# Substitutions in an antibody Fv against phosphoglycerate mutase

The target was a gammaproteobacterial 2,3-diphosphoglycerate-dependent phosphoglycerate mutase, possibly just one domain of it. The site spanned loops near its N-terminus, a helical stretch in mid-sequence and segments toward the C-terminus.

Target sequence: MITTYIDIIRHGEPVGGKVFRGHTDHHLTERGIEQFQQRIKRLDYNWQHVLSSPLLRCQQSAHWLAQEQNIAMQIEPNIAEIHFGAWENQAVATVMAEEDISQLWQDPMNFCAPQGESTAALQQRALAAWHNLLKTQQGKRVLMVTHGGVMRMLAQHLLELTPSAINKLSLPYAAVMSFKVIETEYQGEQQQWVSLESMDGTEL

Starting Fv: VH: QVQLVQSGAEVKKPGASVKVSCKAFGYTFIDYDMHWVRQAPGQGLEWVGWIIPKDGKTNYAQKFQGRVTMTRDTSISTAYMELSRLRSDDTAVYYCARGSDEAVFYFYFDYWGQGTMVTVSS VL: DIQMTQSPSSVSASVGDRVTIACRASQSVYSPLNWYQQRPGKAPQLLIYAADILHSGVPSRFSGSGSGTDFTLTINSLQPEDFATYYCQQGFFLPFTFGGGTKLEIK

The two are predicted to dock like this:
Amino acid sequence: MITTYIDIIRHGEPVGGKVFRGHTDHHLTERGIEQFQQRIKRLDYNWQHVLSSPLLRCQQSAHWLAQEQNIAMQIEPNIAEIHFGAWENQAVATVMAEEDISQLWQDPMNFCAPQGESTAALQQRALAAWHNLLKTQQGKRVLMVTHGGVMRMLAQHLLELTPSAINKLSLPYAAVMSFKVIETEYQGEQQQWVSLESMDGTEL
Amino acid sequence: QVQLVQSGAEVKKPGASVKVSCKAFGYTFIDYDMHWVRQAPGQGLEWVGWIIPKDGKTNYAQKFQGRVTMTRDTSISTAYMELSRLRSDDTAVYYCARGSDEAVFYFYFDYWGQGTMVTVSS
Amino acid sequence: DIQMTQSPSSVSASVGDRVTIACRASQSVYSPLNWYQQRPGKAPQLLIYAADILHSGVPSRFSGSGSGTDFTLTINSLQPEDFATYYCQQGFFLPFTFGGGTKLEIK
Repeated sequence: MITTYIDIIRHGEPVGGKVFRGHTDHHLTERGIEQFQQRIKRLDYNWQHVLSSPLLRCQQSAHWLAQEQNIAMQIEPNIAEIHFGAWENQAVATVMAEEDISQLWQDPMNFCAPQGESTAALQQRALAAWHNLLKTQQGKRVLMVTHGGVMRMLAQHLLELTPSAINKLSLPYAAVMSFKVIETEYQGEQQQWVSLESMDGTEL
Repeated sequence: QVQLVQSGAEVKKPGASVKVSCKAFGYTFIDYDMHWVRQAPGQGLEWVGWIIPKDGKTNYAQKFQGRVTMTRDTSISTAYMELSRLRSDDTAVYYCARGSDEAVFYFYFDYWGQGTMVTVSS
Repeated sequence: DIQMTQSPSSVSASVGDRVTIACRASQSVYSPLNWYQQRPGKAPQLLIYAADILHSGVPSRFSGSGSGTDFTLTINSLQPEDFATYYCQQGFFLPFTFGGGTKLEIK
């Protein structure tokens, strides 16, 4: 029986205001840097590996942590946020006034902004990264630094949530979901059990 | 700390206009949409509209369309709401409120001005 | 426009009591439902957003729940400073709309 712990943390507050950010590569505000650091201190785990989205708002904090605790770090493009296509870097208020954005809530598993990436495609690549992490970091405690969309799609699959339940997850900046993965053999077959051990969605 | 400071109370006659200001402190003004909400005496809250300070785009509740104009001056971090052709039922406290800063795709108002009483009477 | 209906319109309770306030939307607003507290003569203050997330600095005796059309605000162990009017607000469909308010009076 082998146990792997994967803590998944959302980046802190980025610059640029309330926009459909996606691949728009904003850096963190000072508050955003502090949010991530405070959450890390509260968790107080000894991580053995850090996996980060390539986007600056994730990399910035992941690099800090890797240097601070002398942890090996890897950049993983498959945990970058959804690409919002034509909505990239536009104010949410502007898009809401000009377009129907209700698909994000009515049909979150099939949402796709014009010229953007579908949530289905996001989920597929996020799960590929999840499975690869379990292969390469088996038996360790790992931190995944990523985005709200990625966290929702992973949680939907791993917890078998209904699509509507995705939007009930409280994921403010620096929110964390802590997963425990148990791998064992039963009757000659490899078995895997995933459980959400804790979640910290309190606002910092 | 985030703070919104509004202009003082106004007394107006029916048919006049009023312009209320809202000066923002403690955050990057152009990064957050600004909302206006009013409250008639003894009544509930009513959303009037919003302005996006970065580009000046606005959206008004249908009830106010054609009578309200929202503007801003980014050099002094100040938003304005002007309501014209005032009626007695426009008597209310008018609040500015900052839109939420989360990368969520919905709105809440996390910081509010102190309110500006506008009284319309003959 | 989405009508938000709060009940009760007022409630009288004692310090230490548990109080529950209901909010009903005329159509599904999913989870983006917010709660505000307004003390007499003051501006509203955000308590809860997205149905159940406490705004920074809000005491843990406040909680929210619900999704779709039916939402509740709960105050556990009522304190004297909780004397106020409470408003729900949907933040998803334009125009944004508020409930009619619930006035909480301390006995």

All structures here were modeled, and every binding outcome is a prediction from those models, not a measurement. H: and L: mark the binder's heavy and light chains, while unprefixed residues belong to the target. Numbering is sequential along each chain. Each design was compared with the parent sequence, meaning the best one up to that point.

## 1. L:P32V

After L:P32V, the binder was predicted to hold the target far more loosely than the parent sequence did. The CDR-L1 proline had rested against W105, and the valine design gave no reliable pose. Proline both stacks well on aromatic rings and stiffens loops, so either role may have mattered.

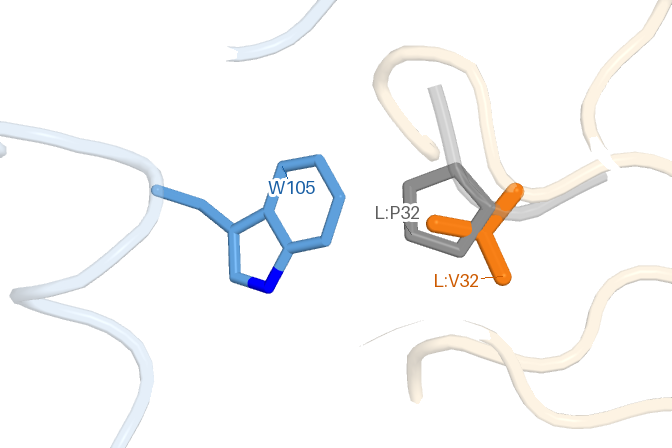
L:P32V beside W105, with the old side chain gray, the new one orange and target residues blue. Here and below, any dashes link polar atoms that lie close in one sampled model; a bond that most other predictions lack is treated as absent in the text.

## 2. L:I53T

My read on L:I53T from the model was a probable loss in affinity. This CDR-L2 isoleucine had packed against S170. A smaller, more polar threonine might cover that surface less well, though the complex was too uncertain to check.

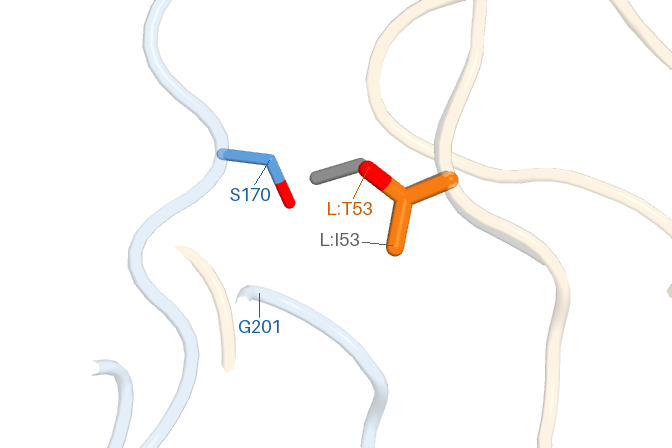
L:I53T laid onto the parent's pose, near S170 and G201.

## 3. H:S100T

The predicted effect of H:S100T on binding was strongly negative. The CDR-H3 serine had hydrogen-bonded to K18. Threonine keeps the hydroxyl, so I suspect its branching methyl disturbed the loop, but no trustworthy pose emerged.

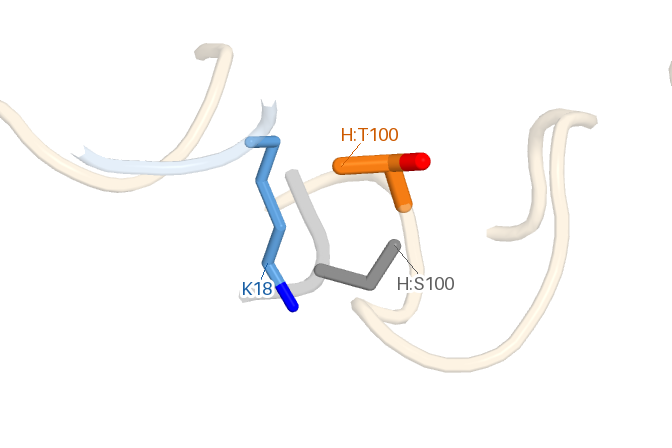
H:S100T beside K18.

## 4. H:S100M

In the model, H:S100M appeared to leave the binder worse at binding. Methionine lacks the hydroxyl that serine offered K18, and this binder could not be placed reliably either. It cost less than the smaller threonine, so bulk alone was an unlikely explanation. The starting Fv remained the parent sequence.

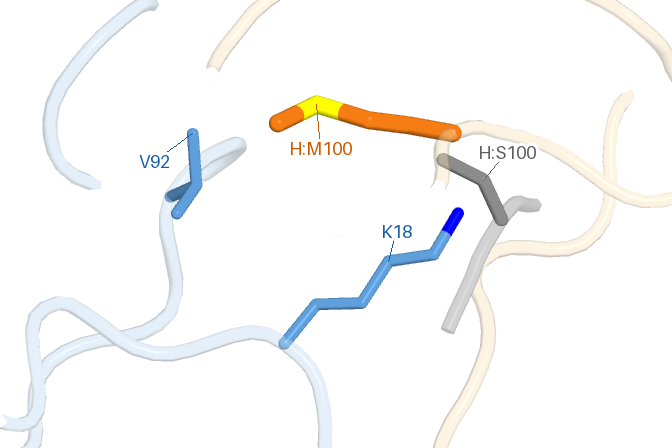
H:S100M near K18 and V92.

## 5. L:D52S and L:F93R

After L:D52S and L:F93R, the modeled binder held on much more tightly than the parent sequence. Neither original residue had a steady target contact. In CDR-L3, L:R93 formed a salt bridge with D100 and a hydrogen bond to S102, while L:S52 in CDR-L2 grazed K168.

The new charge pair is an attractive explanation, but the substitutions came together and the pose shifted, taking H:F105 off F20 and F84 and onto N167. Both were carried forward.

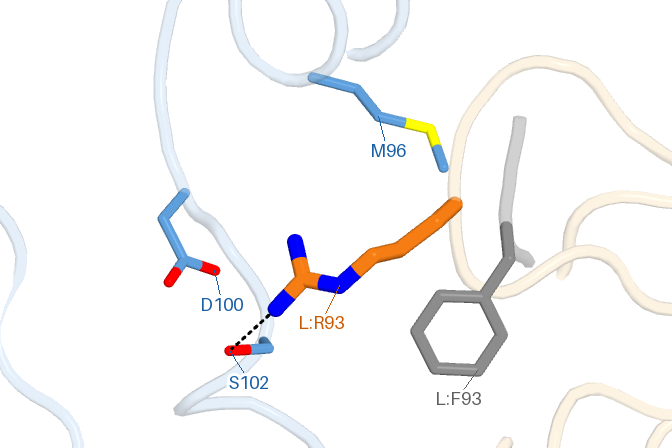
L:F93R with M96, D100 and S102.

## 6. H:Y106W and L:R93V

For H:Y106W with L:R93V, the prediction pointed to a large loss in affinity. The CDR-H3 tryptophan kept the backbone hydrogen bond to K18 and packed against W105 and N167, but lost tyrosine's bond to the N167 backbone. L:V93 gave up D100 and S102 and merely brushed M96. Losing polar contacts on both chains probably hurt, in unknown proportions.

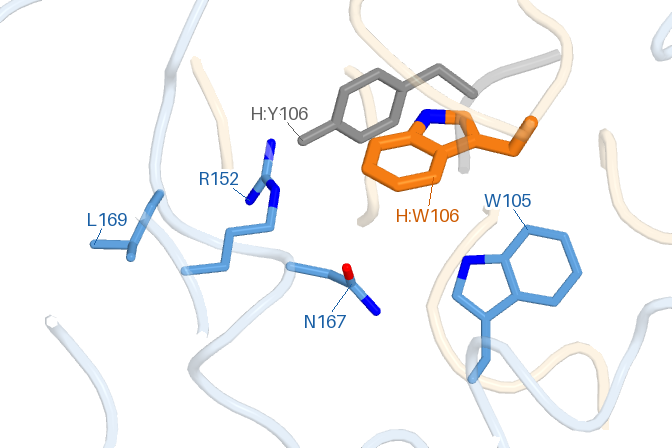
H:Y106W among W105, R152, N167 and L169.

## 7. H:V104P

The computed effect of H:V104P on binding was positive. This CDR-H3 valine had touched F20, V92 and L104, whereas proline lay against K18. H:F105 returned to F20 and F84, and H:D33 gained a salt bridge to K18, although H:E102 lost its bridge to R10. Proline may have favored a loop shape that suited the site. This design became the parent sequence.

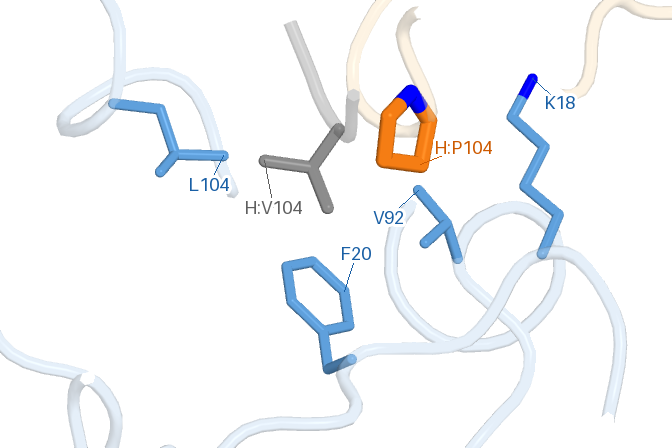
H:V104P with K18, F20, V92 and L104.

## 8. H:D31T and H:F107W

In the model, H:D31T and H:F107W left the binder much worse at binding. In CDR-H1, H:T31 touched E13, replacing aspartate's contact with G17 and its backbone bond with K18. In CDR-H3, H:W107 kept V92 and M96 but lost A93. The larger ring may have fitted that helical surface poorly, though neither substitution was tested alone.

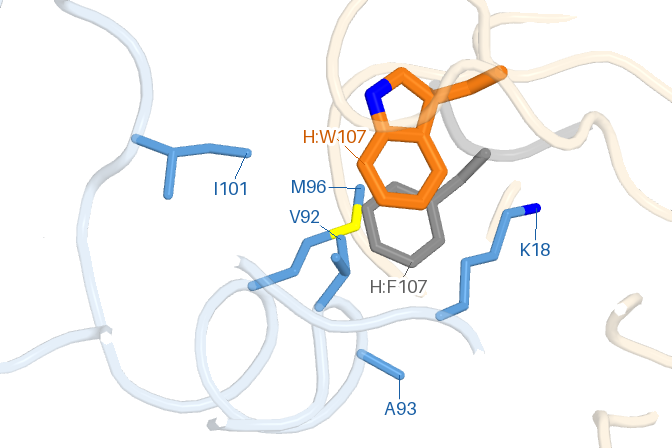
H:F107W with K18, V92, A93, M96 and I101.

## 9. H:D33Y and L:S56H

After H:D33Y and L:S56H, the predicted grip was looser than that of the parent sequence. The CDR-H1 tyrosine traded the K18 salt bridge for hydrogen bonds to the backbones of K18, V92 and A93. In CDR-L2, histidine lost serine's bond to E203 and found no steady partner. The added contacts apparently did not repay the losses.

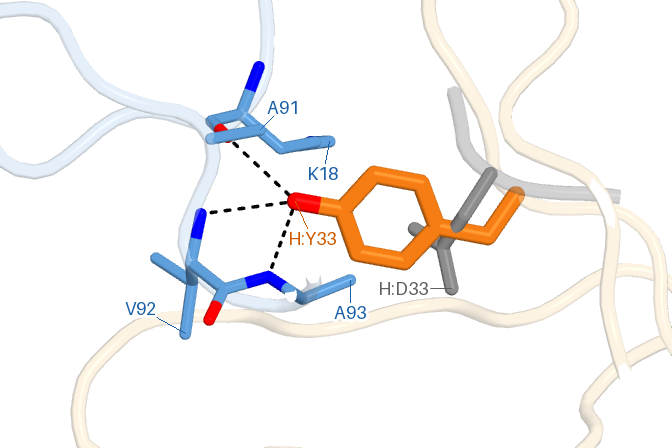
H:D33Y near K18, A91, V92 and A93.

## 10. H:S100Y and L:P32Q

My read on the model of H:S100Y with L:P32Q was a probable drop in affinity. Direct contacts explained little: H:Y100 skimmed K18 and L:Q32 leaned on W105, as their predecessors had. However, H:Y106 lost its backbone bond to K18 and its packing against W105, suggesting an indirect disturbance of CDR-H3.

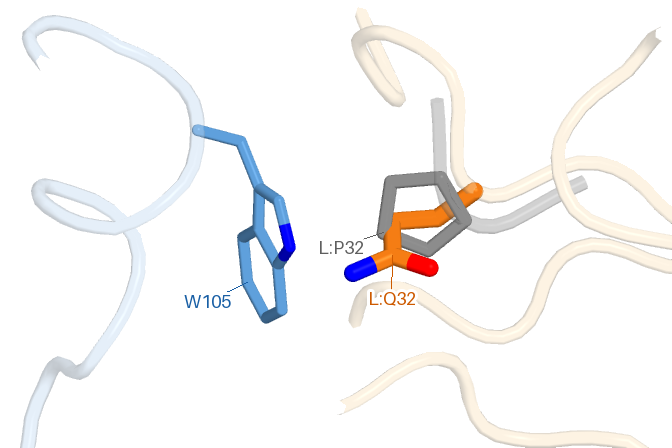
L:P32Q beside W105.

## 11. L:S31L

The predicted effect of L:S31L on binding was negative. The CDR-L1 serine had only brushed W105 and N167, while leucine settled against N167 and K168. H:Y106 again lost its K18 bond and W105 packing, so the extra bulk may have unseated a more useful residue.

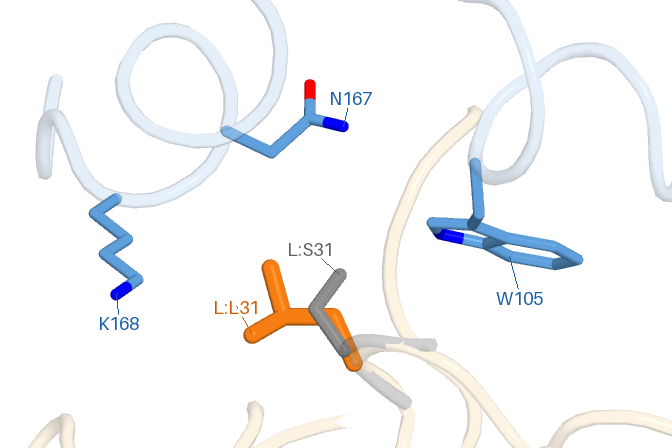
L:S31L with W105, N167 and K168.

## 12. H:D101T

In the model, H:D101T appeared to leave binding no better or worse. The CDR-H3 aspartate had only a glancing contact with Y173, and threonine packed against V92 instead. The H:A103 backbone gained a bond to R152 while H:D33 lost its salt bridge to K18, so the changes may have canceled out. The parent sequence was kept.

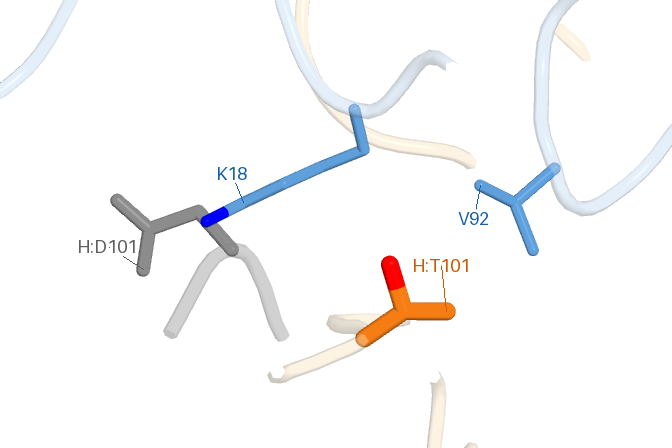
H:D101T near K18 and V92, with the parent laid onto the new pose.

## 13. H:D101I and L:G91T

After H:D101I and L:G91T, the binder was predicted to hold on more tightly than the parent sequence. Isoleucine packed against both K18 and V92, and H:E102 regained its salt bridge to R10. In CDR-L3, L:T91 lightly touched M96 and W105, where glycine had grazed only M96.

A hydrocarbon side chain plausibly suited valine and the aliphatic stem of lysine, but the light-chain substitution may have contributed too. Both were carried forward.

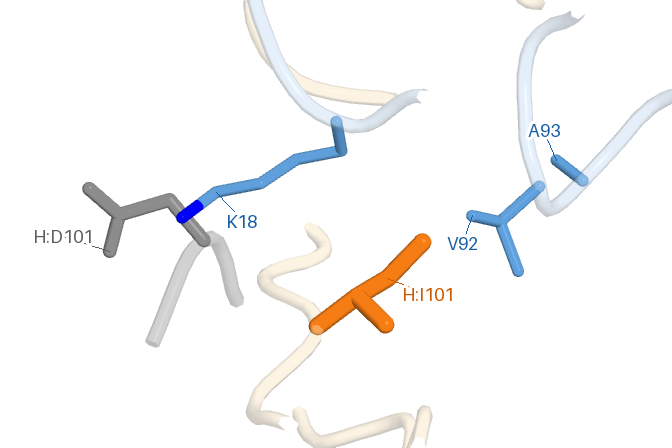
H:D101I near K18, V92 and A93, with the parent laid onto the new pose.

## 14. H:I101R

I read the prediction for H:I101R as a probable gain in affinity. Arginine left V92, stretched along E13, G17 and K18, and hydrogen-bonded to the P14 backbone. The H:S100 backbone also gained a bond to K18.

Arginine's reach and hydrogen-bond donors seemed to suit this target loop, outweighing the nearby positive charge of R21 and the loss of H:E102's salt bridge to R10. This design became the parent sequence.

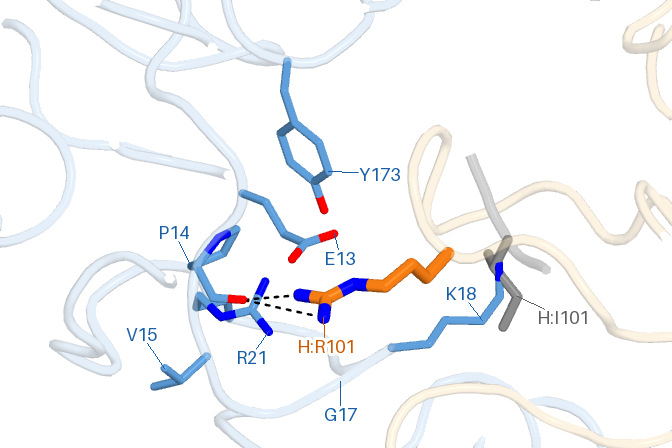
H:I101R among E13, P14, G17, K18 and R21.

## 15. H:E102L and H:Y106Q

The computed effect of H:E102L with H:Y106Q was strongly negative. The glutamate had contacted P172 and Y173 and hydrogen-bonded to the Y173 backbone, while the tyrosine had bonded to K18, W105 and N167. Leucine's side chain cannot hydrogen-bond, and glutamine has no ring to set against W105. Without a dependable pose, either remained a possible cause.

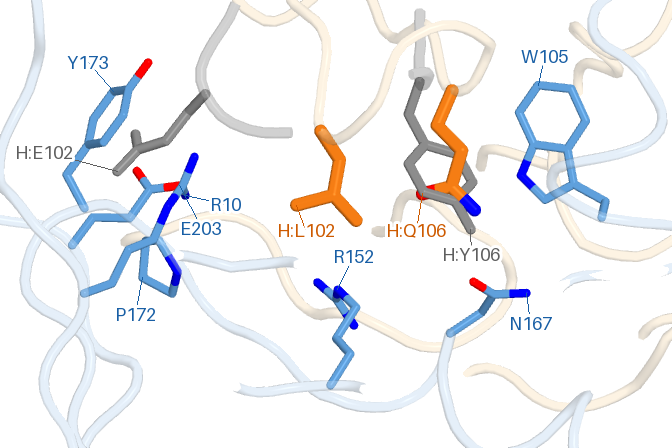
H:E102L and H:Y106Q laid onto the parent's pose, near R10, W105, N167, P172 and Y173.

## 16. H:E102R and H:F107P

In the model, H:E102R and H:F107P left the binder far worse at binding, with no reliable pose. Arginine removed a negative charge near E203 but presumably put a positive one near R10. Proline removed the aromatic ring that had covered K18, V92, A93 and M96, and may have bent CDR-H3. Their separate costs were unresolved.

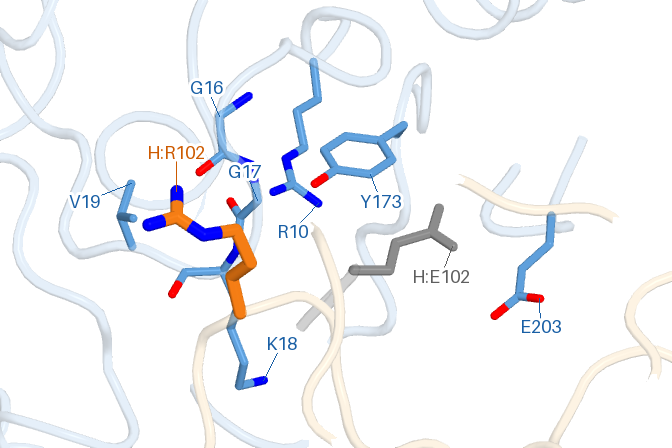
H:E102R laid onto the parent's pose, near R10, K18, Y173 and E203.

## The best design and what the predictions favored

Design 14 ranked best, with predicted binding far better than the starting Fv's. Relative to that start, it carried H:D101R, H:V104P, L:D52S, L:G91T and L:F93R.

Final sequence: VH: QVQLVQSGAEVKKPGASVKVSCKAFGYTFIDYDMHWVRQAPGQGLEWVGWIIPKDGKTNYAQKFQGRVTMTRDTSISTAYMELSRLRSDDTAVYYCARGSREAPFYFYFDYWGQGTMVTVSS VL: DIQMTQSPSSVSASVGDRVTIACRASQSVYSPLNWYQQRPGKAPQLLIYAASILHSGVPSRFSGSGSGTDFTLTINSLQPEDFATYYCQQTFRLPFTFGGGTKLEIK

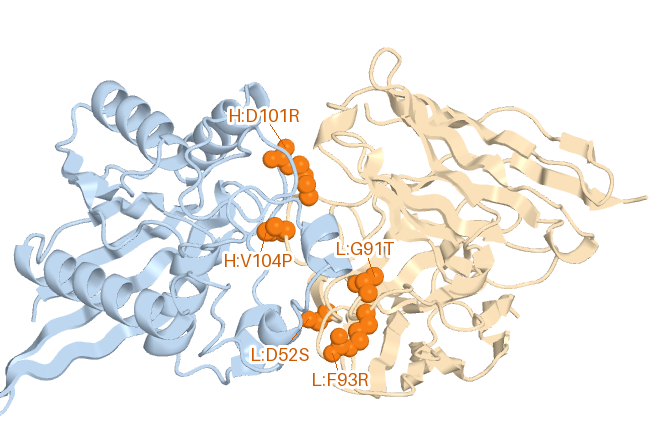
The final complex, with the target pale blue, the binder pale orange and side chains that differ from the start as orange spheres.

The predictions favored a CDR-H3 that offered backbone hydrogen bonds to K18, with serine at H:100, proline at H:104 and arginine at H:101 reaching toward E13 and P14. H:E102 met P172 and Y173. Aromatic rings supplied much of the packing: H:F105 on F20, F84 and L104, H:Y106 on W105, and H:F107 on V92, A93 and M96.

On the light chain, they favored proline at L:32 against W105, a small side chain at L:31 and isoleucine at L:53 against S170. Arginine at L:93, opposite D100, also looked useful, though it was only ever changed alongside another residue.

The substitutions to avoid, by these predictions, were those that enlarged H:S100 or L:S31, or replaced L:P32. Every paired design that altered H:E102, H:Y106 or H:F107 also fared much worse, even with tryptophan in place of a smaller ring. New contacts did not pay off in the designs where H:Y106 lost its hold on K18 and W105.